User: The target is a YokE-like PH domain-containing protein from Lachnospiraceae.

Target sequence: MNLEKMEKQLYSDKFLDEKNNYIYASLSNKIGGLIGSVKGLVLLSVYEDILYIHRANIDNSYGKQLAKIYIPNMKNIQGKAGLFGGKFSFKYEGQEYKFKLSSKAGKFVDFFVK

Starting minibinder: DNAVDEYISLFFQNPELLREIRKDITPEELRLIKRAYERVKAKMLRDHPEQRAKIRRKFRKIKKILDAN

Computed backbone of the complex, before any changes:
């Protein structure tokens, strides 16, 4: 219901800009460090050269910031869009991040692996 | 569109995700998820008729998790 308000909040908070995308995802693996044992849903968004990872809530809002990734320092970037979603992974500061992506995966993956 | 619809896509790909969070879902949130379930199932069947059996099988698994107490 409030998806437009959520998107405006991302822009206002500088977690998204007009040249970049966001996507709902789930963390596919357990990792230590900044993310810890993340359960459930996350929101990935890009502002300039930063990938932000926030906890996603059922009410369309986003919550706690889980990670702030400087995109030029990402290693081993991989992504694939499929018919019903996608996969996205990379290594950053010694940790491996793996995600399942929601249905809009193609645009998001193309940004990173083009 | 609604973020809950995107969550259904994630549950479709990995129903175990829904099982992991099921006990933390409130009755109000469950109603939203069940409505999104019907919308996304209908959309997937309409948009991908050649995948009908797979779509129905996956959504049946999601439904069982949603209906569990």
């Amino acid at each position: 219901m409030n998806l437009e308000k959520m998107e405006k909040q991302l822009y206002s908070d500088k977690f998204l800009d007009e040249k970049n995308n966001y996507i709902y995802a789930s963390l596919s693996n357990k990792i230590g460090g900044l993310i810890g044992s993340v359960k459930g849903l996350v929101l990935l968004s890009v502002y300039e050269d930063i990938l932000y990872i926030h906890r996603a809530n059922i009410d369309n809002s986003y919550g706690k910031q889980l990670a702030k990734i400087y995109i030029p320092n990402m290693k081993n970037i991989q992504g694939k869009a499929g018919l019903f979603g996608g996969k996205f992974s990379f290594k950053y500061e010694g940790q491996e991040y793996k995600f399942k992506l929601s249905s809009k995966a193609g645009k998001f993956v193309d940004f990173f692996v083009k | 569109d609604n973020a809950v619809d995107e969550y259904i896509s994630l549950f479709f790909q990995n129903p175990e995700l829904l099982r992991e969070i099921r006990k933390d879902i409130t009755p109000e949130e469950l109603r939203l998820i069940k409505r999104a379930y019907e919308r996304v199932k209908a959309k997937m069947l309409r948009d991908h008729p050649e995948q009908r059996a797979k779509i129905r099988r996956k959504f049946r698994k999601i439904k069982k998790i949603l209906d569990a107490n």

Every structure and binding verdict here is a prediction from a modelled interface, not a measurement.

In the first trial, binder residues Gln51 and Ile55 both start against target Phe84. How would Gln51→Thr + Ile55→Glu change engagement with the target?

Expert: Predicted engagement stays about the same. Thr51 makes no lasting contact, while Glu55 still meets Phe84, so the Gln51 contact seems dispensable. The starting design remains the template, the best design so far, on which each trial builds.

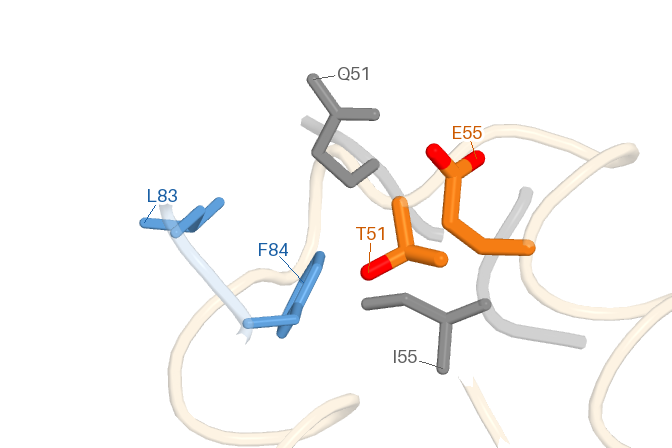
Gln51→Thr + Ile55→Glu beside target Leu83 and Phe84, with old side chains gray, new ones orange and target residues blue. Only one of the repeated predictions is pictured each time, with dashes for its possible hydrogen bonds; the text counts only contacts that most of the models share.

User: In the binder's first helix, Glu6 touches target Tyr24 and hydrogen-bonds to Ser102 and Ser103, while Leu10 rests against target Ala25 and Lys100 through Ser102. Is the Glu6→Thr + Leu10→Trp variant a stronger binder?

Expert: No, it is predicted to be weaker. Thr6 bonds to the target's Tyr24 backbone, and Trp10 meets target Ser26 and Lys100. The binder shifts, and its Tyr7 loses target Tyr24 and Asn57, perhaps because tryptophan is too bulky for leucine's place.

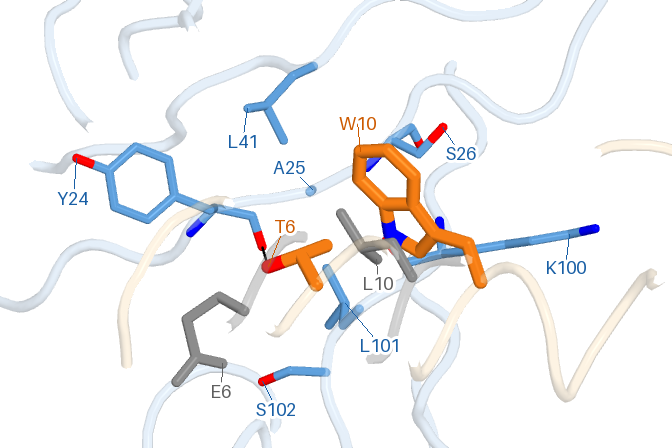
Glu6→Thr + Leu10→Trp near target Tyr24, Ala25, Ser26 and Lys100.

User: Binder Gln13 hydrogen-bonds to the target backbone at Phe84, Gly86 and Leu101, beside the patch that binder Leu10 covers. Is Leu10→Tyr + Gln13→Thr predicted to strengthen or weaken binding?

Expert: To weaken it greatly. No reliable bound arrangement emerges, so there are no contacts to explain the loss or separate the two mutations.

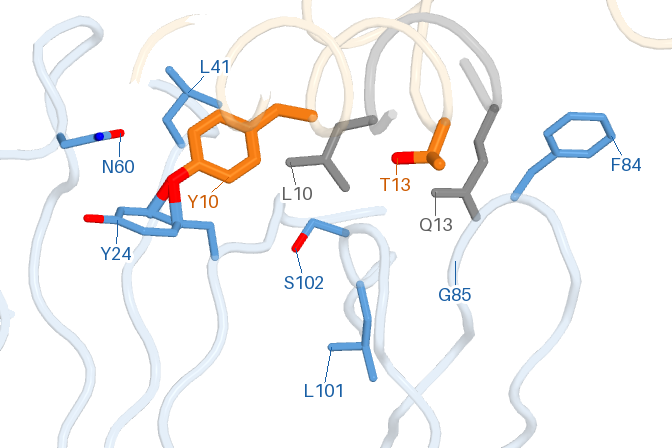
Leu10→Tyr + Gln13→Thr near target Tyr24, Phe84, Leu101 and Ser102.

User: Binder Tyr7 lies against target Tyr24, Leu41, Asn57 and Ile58, and binder Leu10 covers the patch by Ala25. Gain, loss or no change from Tyr7→Leu + Leu10→Gln?

Expert: A large predicted loss, again with no trustworthy placement of the binder. Burying a polar glutamine in place of leucine may be costly, but either mutation could be responsible.

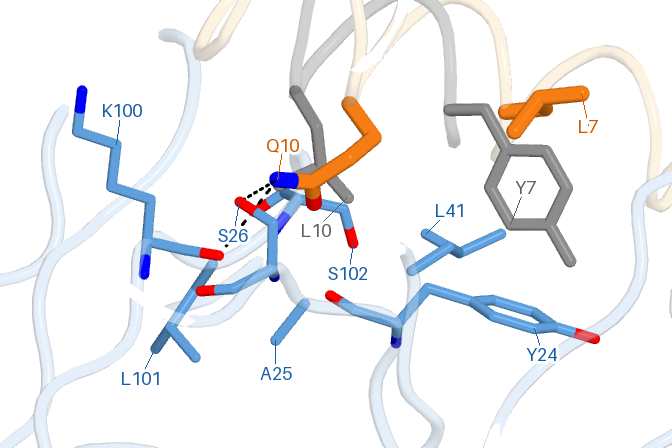
Tyr7→Leu + Leu10→Gln near target Tyr24, Ala25, Leu41 and Leu101.

User: Binder Ser9 bonds to the target backbone at Phe84 and Ser103, next to the backbone bonds of binder Gln13. Would Ser9→Tyr + Gln13→His bind better or worse than the template?

Expert: Worse, by prediction. Tyr9 leans on target Ser102 and Ser103, while His13 only grazes Gly86, Lys100 and Leu101. Both positions give up their hydrogen bonds, which may contribute.

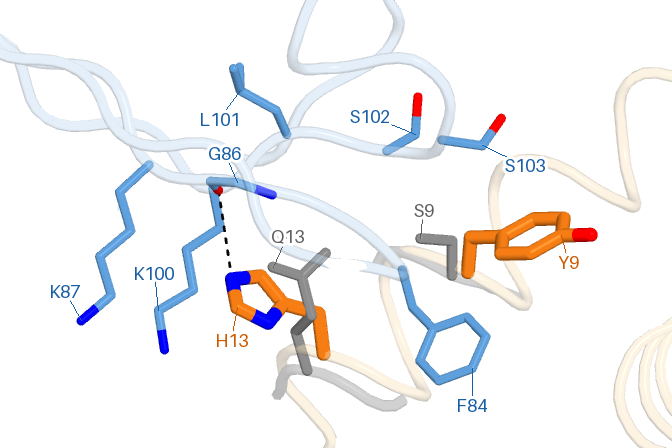
Ser9→Tyr + Gln13→His near target Phe84, Gly86, Leu101 and Ser103.

User: Binder Asn2 brushes target Leu3 and Asn60, and binder Phe12 sits against target Phe84. How would Asn2→Gln + Phe12→Trp change engagement?

Expert: It is expected to weaken engagement. Gln2 has no stable contact, Trp12 still meets Phe84, and binder Leu17 loses target Ser26. The larger ring may fit less well, though its effect is not isolated.

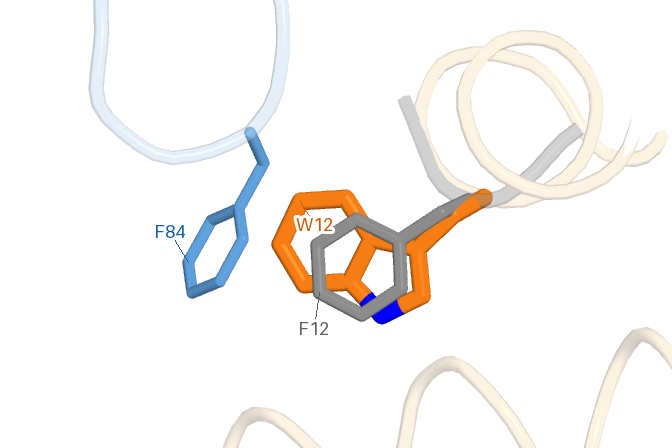
Phe12→Trp beside target Phe84.

User: Binder Asp1 lightly contacts target Leu3, and binder Val4 skims target Ile58 and Asn60. Is Asp1→Trp + Val4→Trp a stronger binder?

Expert: No, its modelled binding is weaker. Trp1 just reaches target Ser103, and Trp4 settles against Ile58. These contacts do not explain the loss.

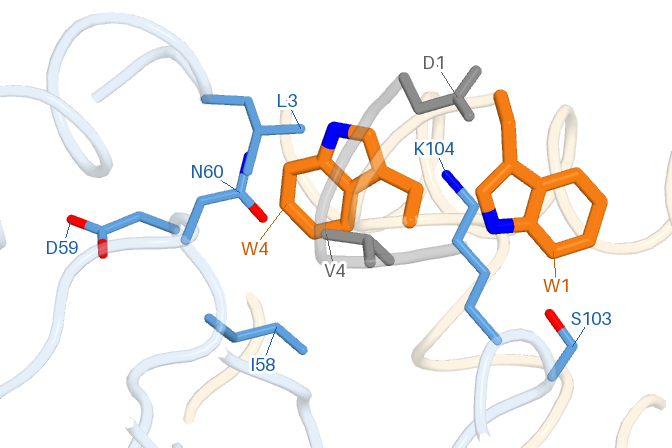
Asp1→Trp + Val4→Trp near target Leu3, Ile58, Asn60 and Ser103.

User: Binder Glu6 bonds to target Ser102 and Ser103, and binder Ile55 touches target Phe84. Is Glu6→Asp + Ile55→Val predicted to strengthen or weaken binding?

Expert: Neither; predicted binding is about the same. Asp6 keeps a bond to Ser103 and contact with Tyr24 and Ser102, while Val55 still reaches Phe84. The shorter side chains apparently preserve enough of each role.

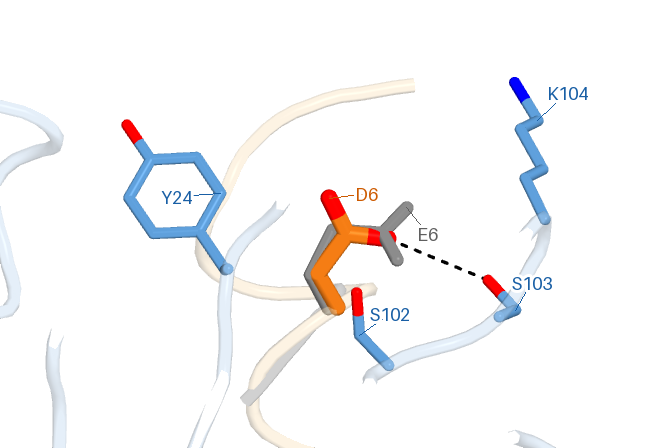
Glu6→Asp near target Tyr24, Ser102 and Ser103.

User: Binder Glu6 offers those target serines a charged group. Gain, loss or no change from Glu6→Gln alone?

Expert: Essentially no predicted change, so the template is still the starting design. Gln6 bonds to both serines, and binder Asp1 gains a salt bridge to target Lys104. Hydrogen bonding seems to matter more than charge at position 6.

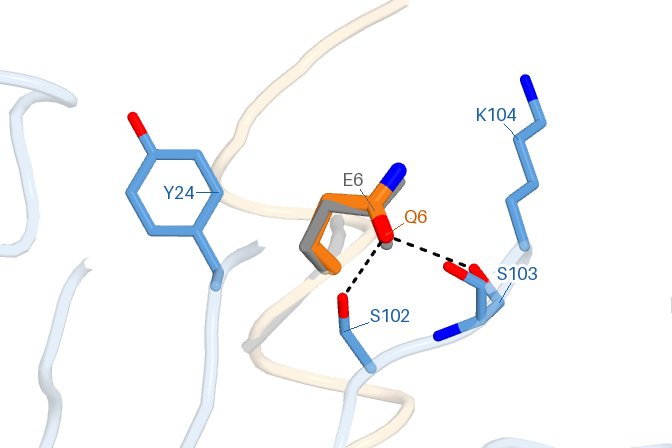
Glu6→Gln near target Tyr24, Ser102, Ser103 and Lys104.

User: Binder Asn2 grazes target Leu3 and Asn60, and binder Ser9 bonds to the target's Phe84 and Ser103 backbone. Would Asn2→Thr + Ser9→Tyr bind better or worse than the template?

Expert: Better, by prediction, and it becomes the template. Thr2 keeps the same faint contacts, while Tyr9 spreads across target Phe84, Ser102 and Ser103. The ring's broad surface may outweigh the lost bonds, although Thr2 could contribute. This suggests that His13 was the liability in the earlier pairing with Tyr9.

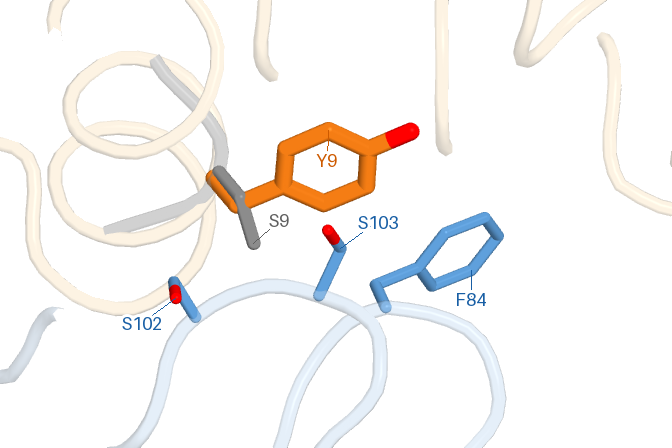
Ser9→Tyr near target Phe84, Ser102 and Ser103.

User: Binder Val4 now rests on target Ile58, while Asn14, in a binder loop, has no regular partner. How would Val4→Ala + Asn14→Asp change engagement?

Expert: It strengthens predicted engagement, and both mutations join the template. Ala4 only skims target Ile58 and Asn60, and Asp14 meets target Lys100. An acid beside lysine is plausibly favorable, but no salt bridge appears and neither mutation is tested alone.

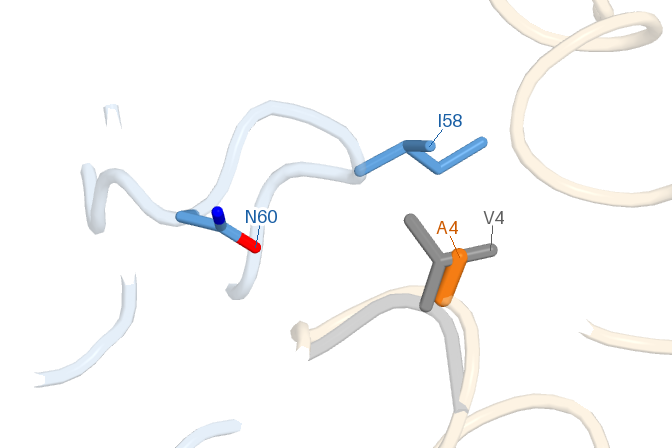
Val4→Ala near target Ile58 and Asn60.

User: Binder Ala3 nestles against target Tyr24 and Asn60, and its backbone bonds to Asn60. Is the Ala3→Phe variant a stronger binder?

Expert: No, it is computed to be weaker. Phe3 lies along target Ile58, Asp59 and Asn60, without the Tyr24 contact or the hydrogen bond. A small side chain probably lets the helix sit closer.

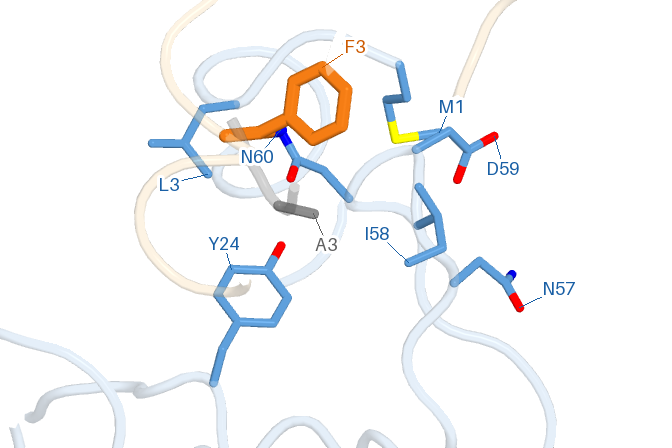
Ala3→Phe near target Tyr24, Ile58, Asp59 and Asn60.

User: Binder Tyr9 covers target Phe84, Ser102 and Ser103, and binder Gln13 retains its bonds to the target backbone. Is Tyr9→Ala + Gln13→Leu predicted to strengthen or weaken binding?

Expert: Predicted to weaken it. Ala9 hardly reaches the serines, and Leu13 touches target Phe84 and Gly85 with a side chain that cannot hydrogen-bond. Losing the ring, the amide or both likely explains the decline.

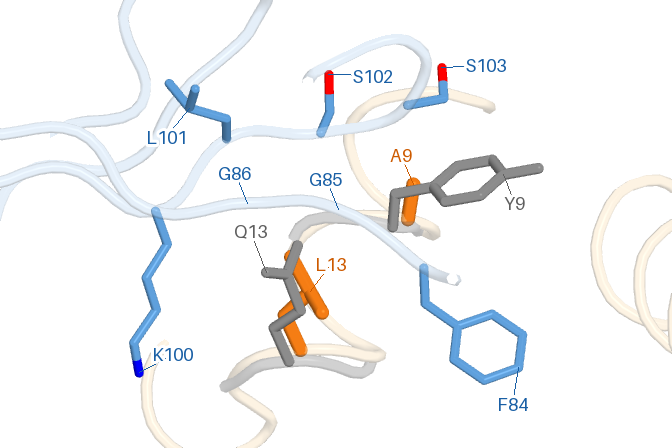
Tyr9→Ala + Gln13→Leu near target Phe84, Gly85, Ser102 and Ser103.

User: Binder Tyr7 now touches target Tyr24 and Leu41, and both contacts and hydrogen-bonds to the stretch from Ala56 to Ile58. Gain, loss or no change from Tyr7→Ile?

Expert: A predicted gain, so Ile7 enters the template. It contacts just Leu41 and Ile58, while binder Ala3 gains target Ile58 and binder Ile21 gains target Leu41. A compact branched side chain may suit this hydrophobic pair well enough to outweigh the lost hydrogen bonds.

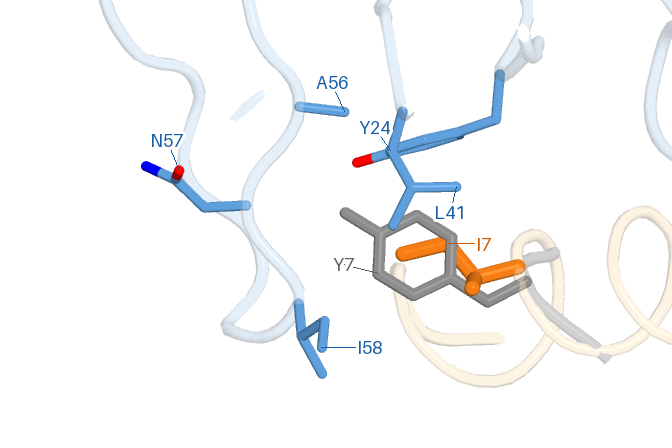
Tyr7→Ile near target Tyr24, Leu41, Ala56, Asn57 and Ile58.

User: Binder Thr2 brushes target Met1, Leu3 and Asn60, and binder Tyr9 still covers target Phe84 and the serines. Would Thr2→Ser + Tyr9→Ala bind better or worse than the template?

Expert: Worse, in the prediction. Ser2 stays peripheral, Ala9 keeps only glancing contacts, and binder Glu6 loses its bond to the target's Ser103 backbone. Both trials containing Ala9 lose, which suggests the ring matters, though neither isolates it.

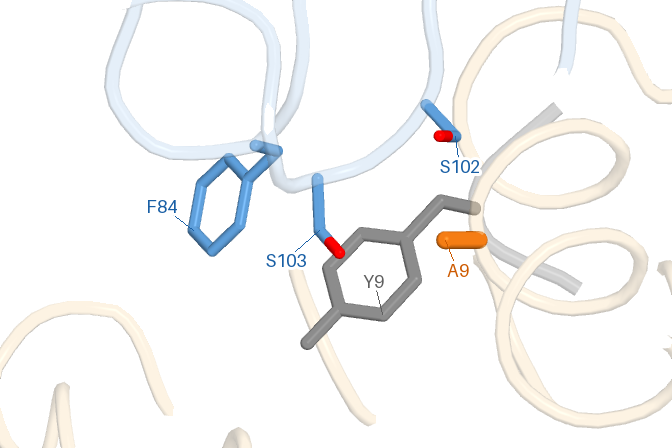
Tyr9→Ala near target Phe84, Ser102 and Ser103.

User: Binder Ile7 contacts target Leu41 and Ile58, and Glu29, in the binder's third helix, also meets Ile58. How would Ile7→Leu + Glu29→Val change engagement?

Expert: It greatly weakens predicted engagement, so the template stays. Both new residues keep the same partners, but binder Ala3 loses target Ile58 and its bond to Asn60. Leucine's different branching may displace the start of the helix. Both Leu7 variants fare very poorly, although each carries another mutation.

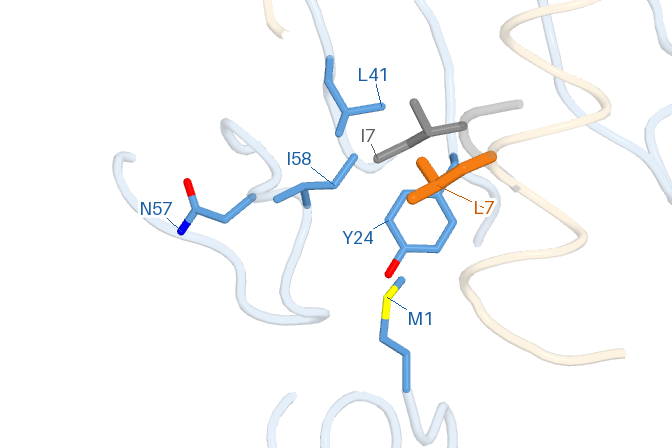
Ile7→Leu near target Tyr24, Leu41 and Ile58.

User: Which design is best overall?

Expert: The one carrying Asn2→Thr + Val4→Ala + Tyr7→Ile + Ser9→Tyr + Asn14→Asp. It is predicted to bind far better than the start, with a confidently modelled interface.

Final sequence: DTAADEIIYLFFQDPELLREIRKDITPEELRLIKRAYERVKAKMLRDHPEQRAKIRRKFRKIKKILDAN

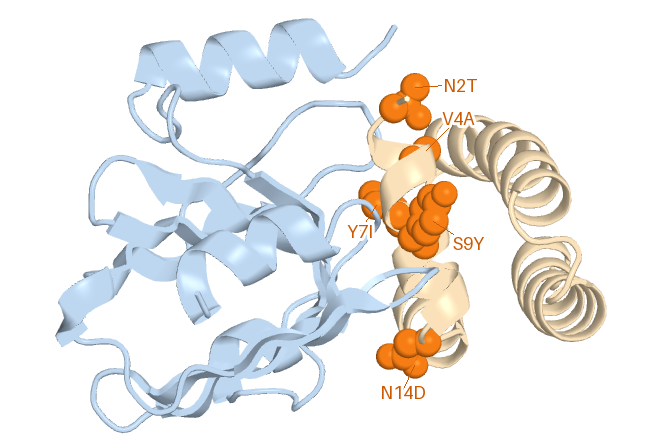
The whole final complex, with the target pale blue, the binder pale orange and side chains that differ from the start as orange spheres.

User: What does this target want from a binder?

Expert: The predictions favor an interface carried mainly by the binder's first helix. That means a small Ala3 against target Tyr24 and Asn60, a hydrogen-bonding Glu, Gln or Asp at position 6 near the target serines, and Ile7 against target Leu41 and Ile58. Paired mutations also point, less directly, to an aromatic Tyr9 over target Phe84, an aliphatic Leu10 beside target Ala25, and Gln13 bonding to the target backbone. Asp14 near target Lys100 may help. Binder Phe12, Met44, His48, Gln51 and Ile55 surround target Phe84, and the last two tolerate some change.

The predictions disfavor a bulky ring at binder position 3. With the caveat that these come paired with other mutations, they also argue against tryptophan at positions 1, 4 and 12, leucine at 7, alanine at 9, aromatic or polar replacements for Leu10, and giving up the amide of Gln13.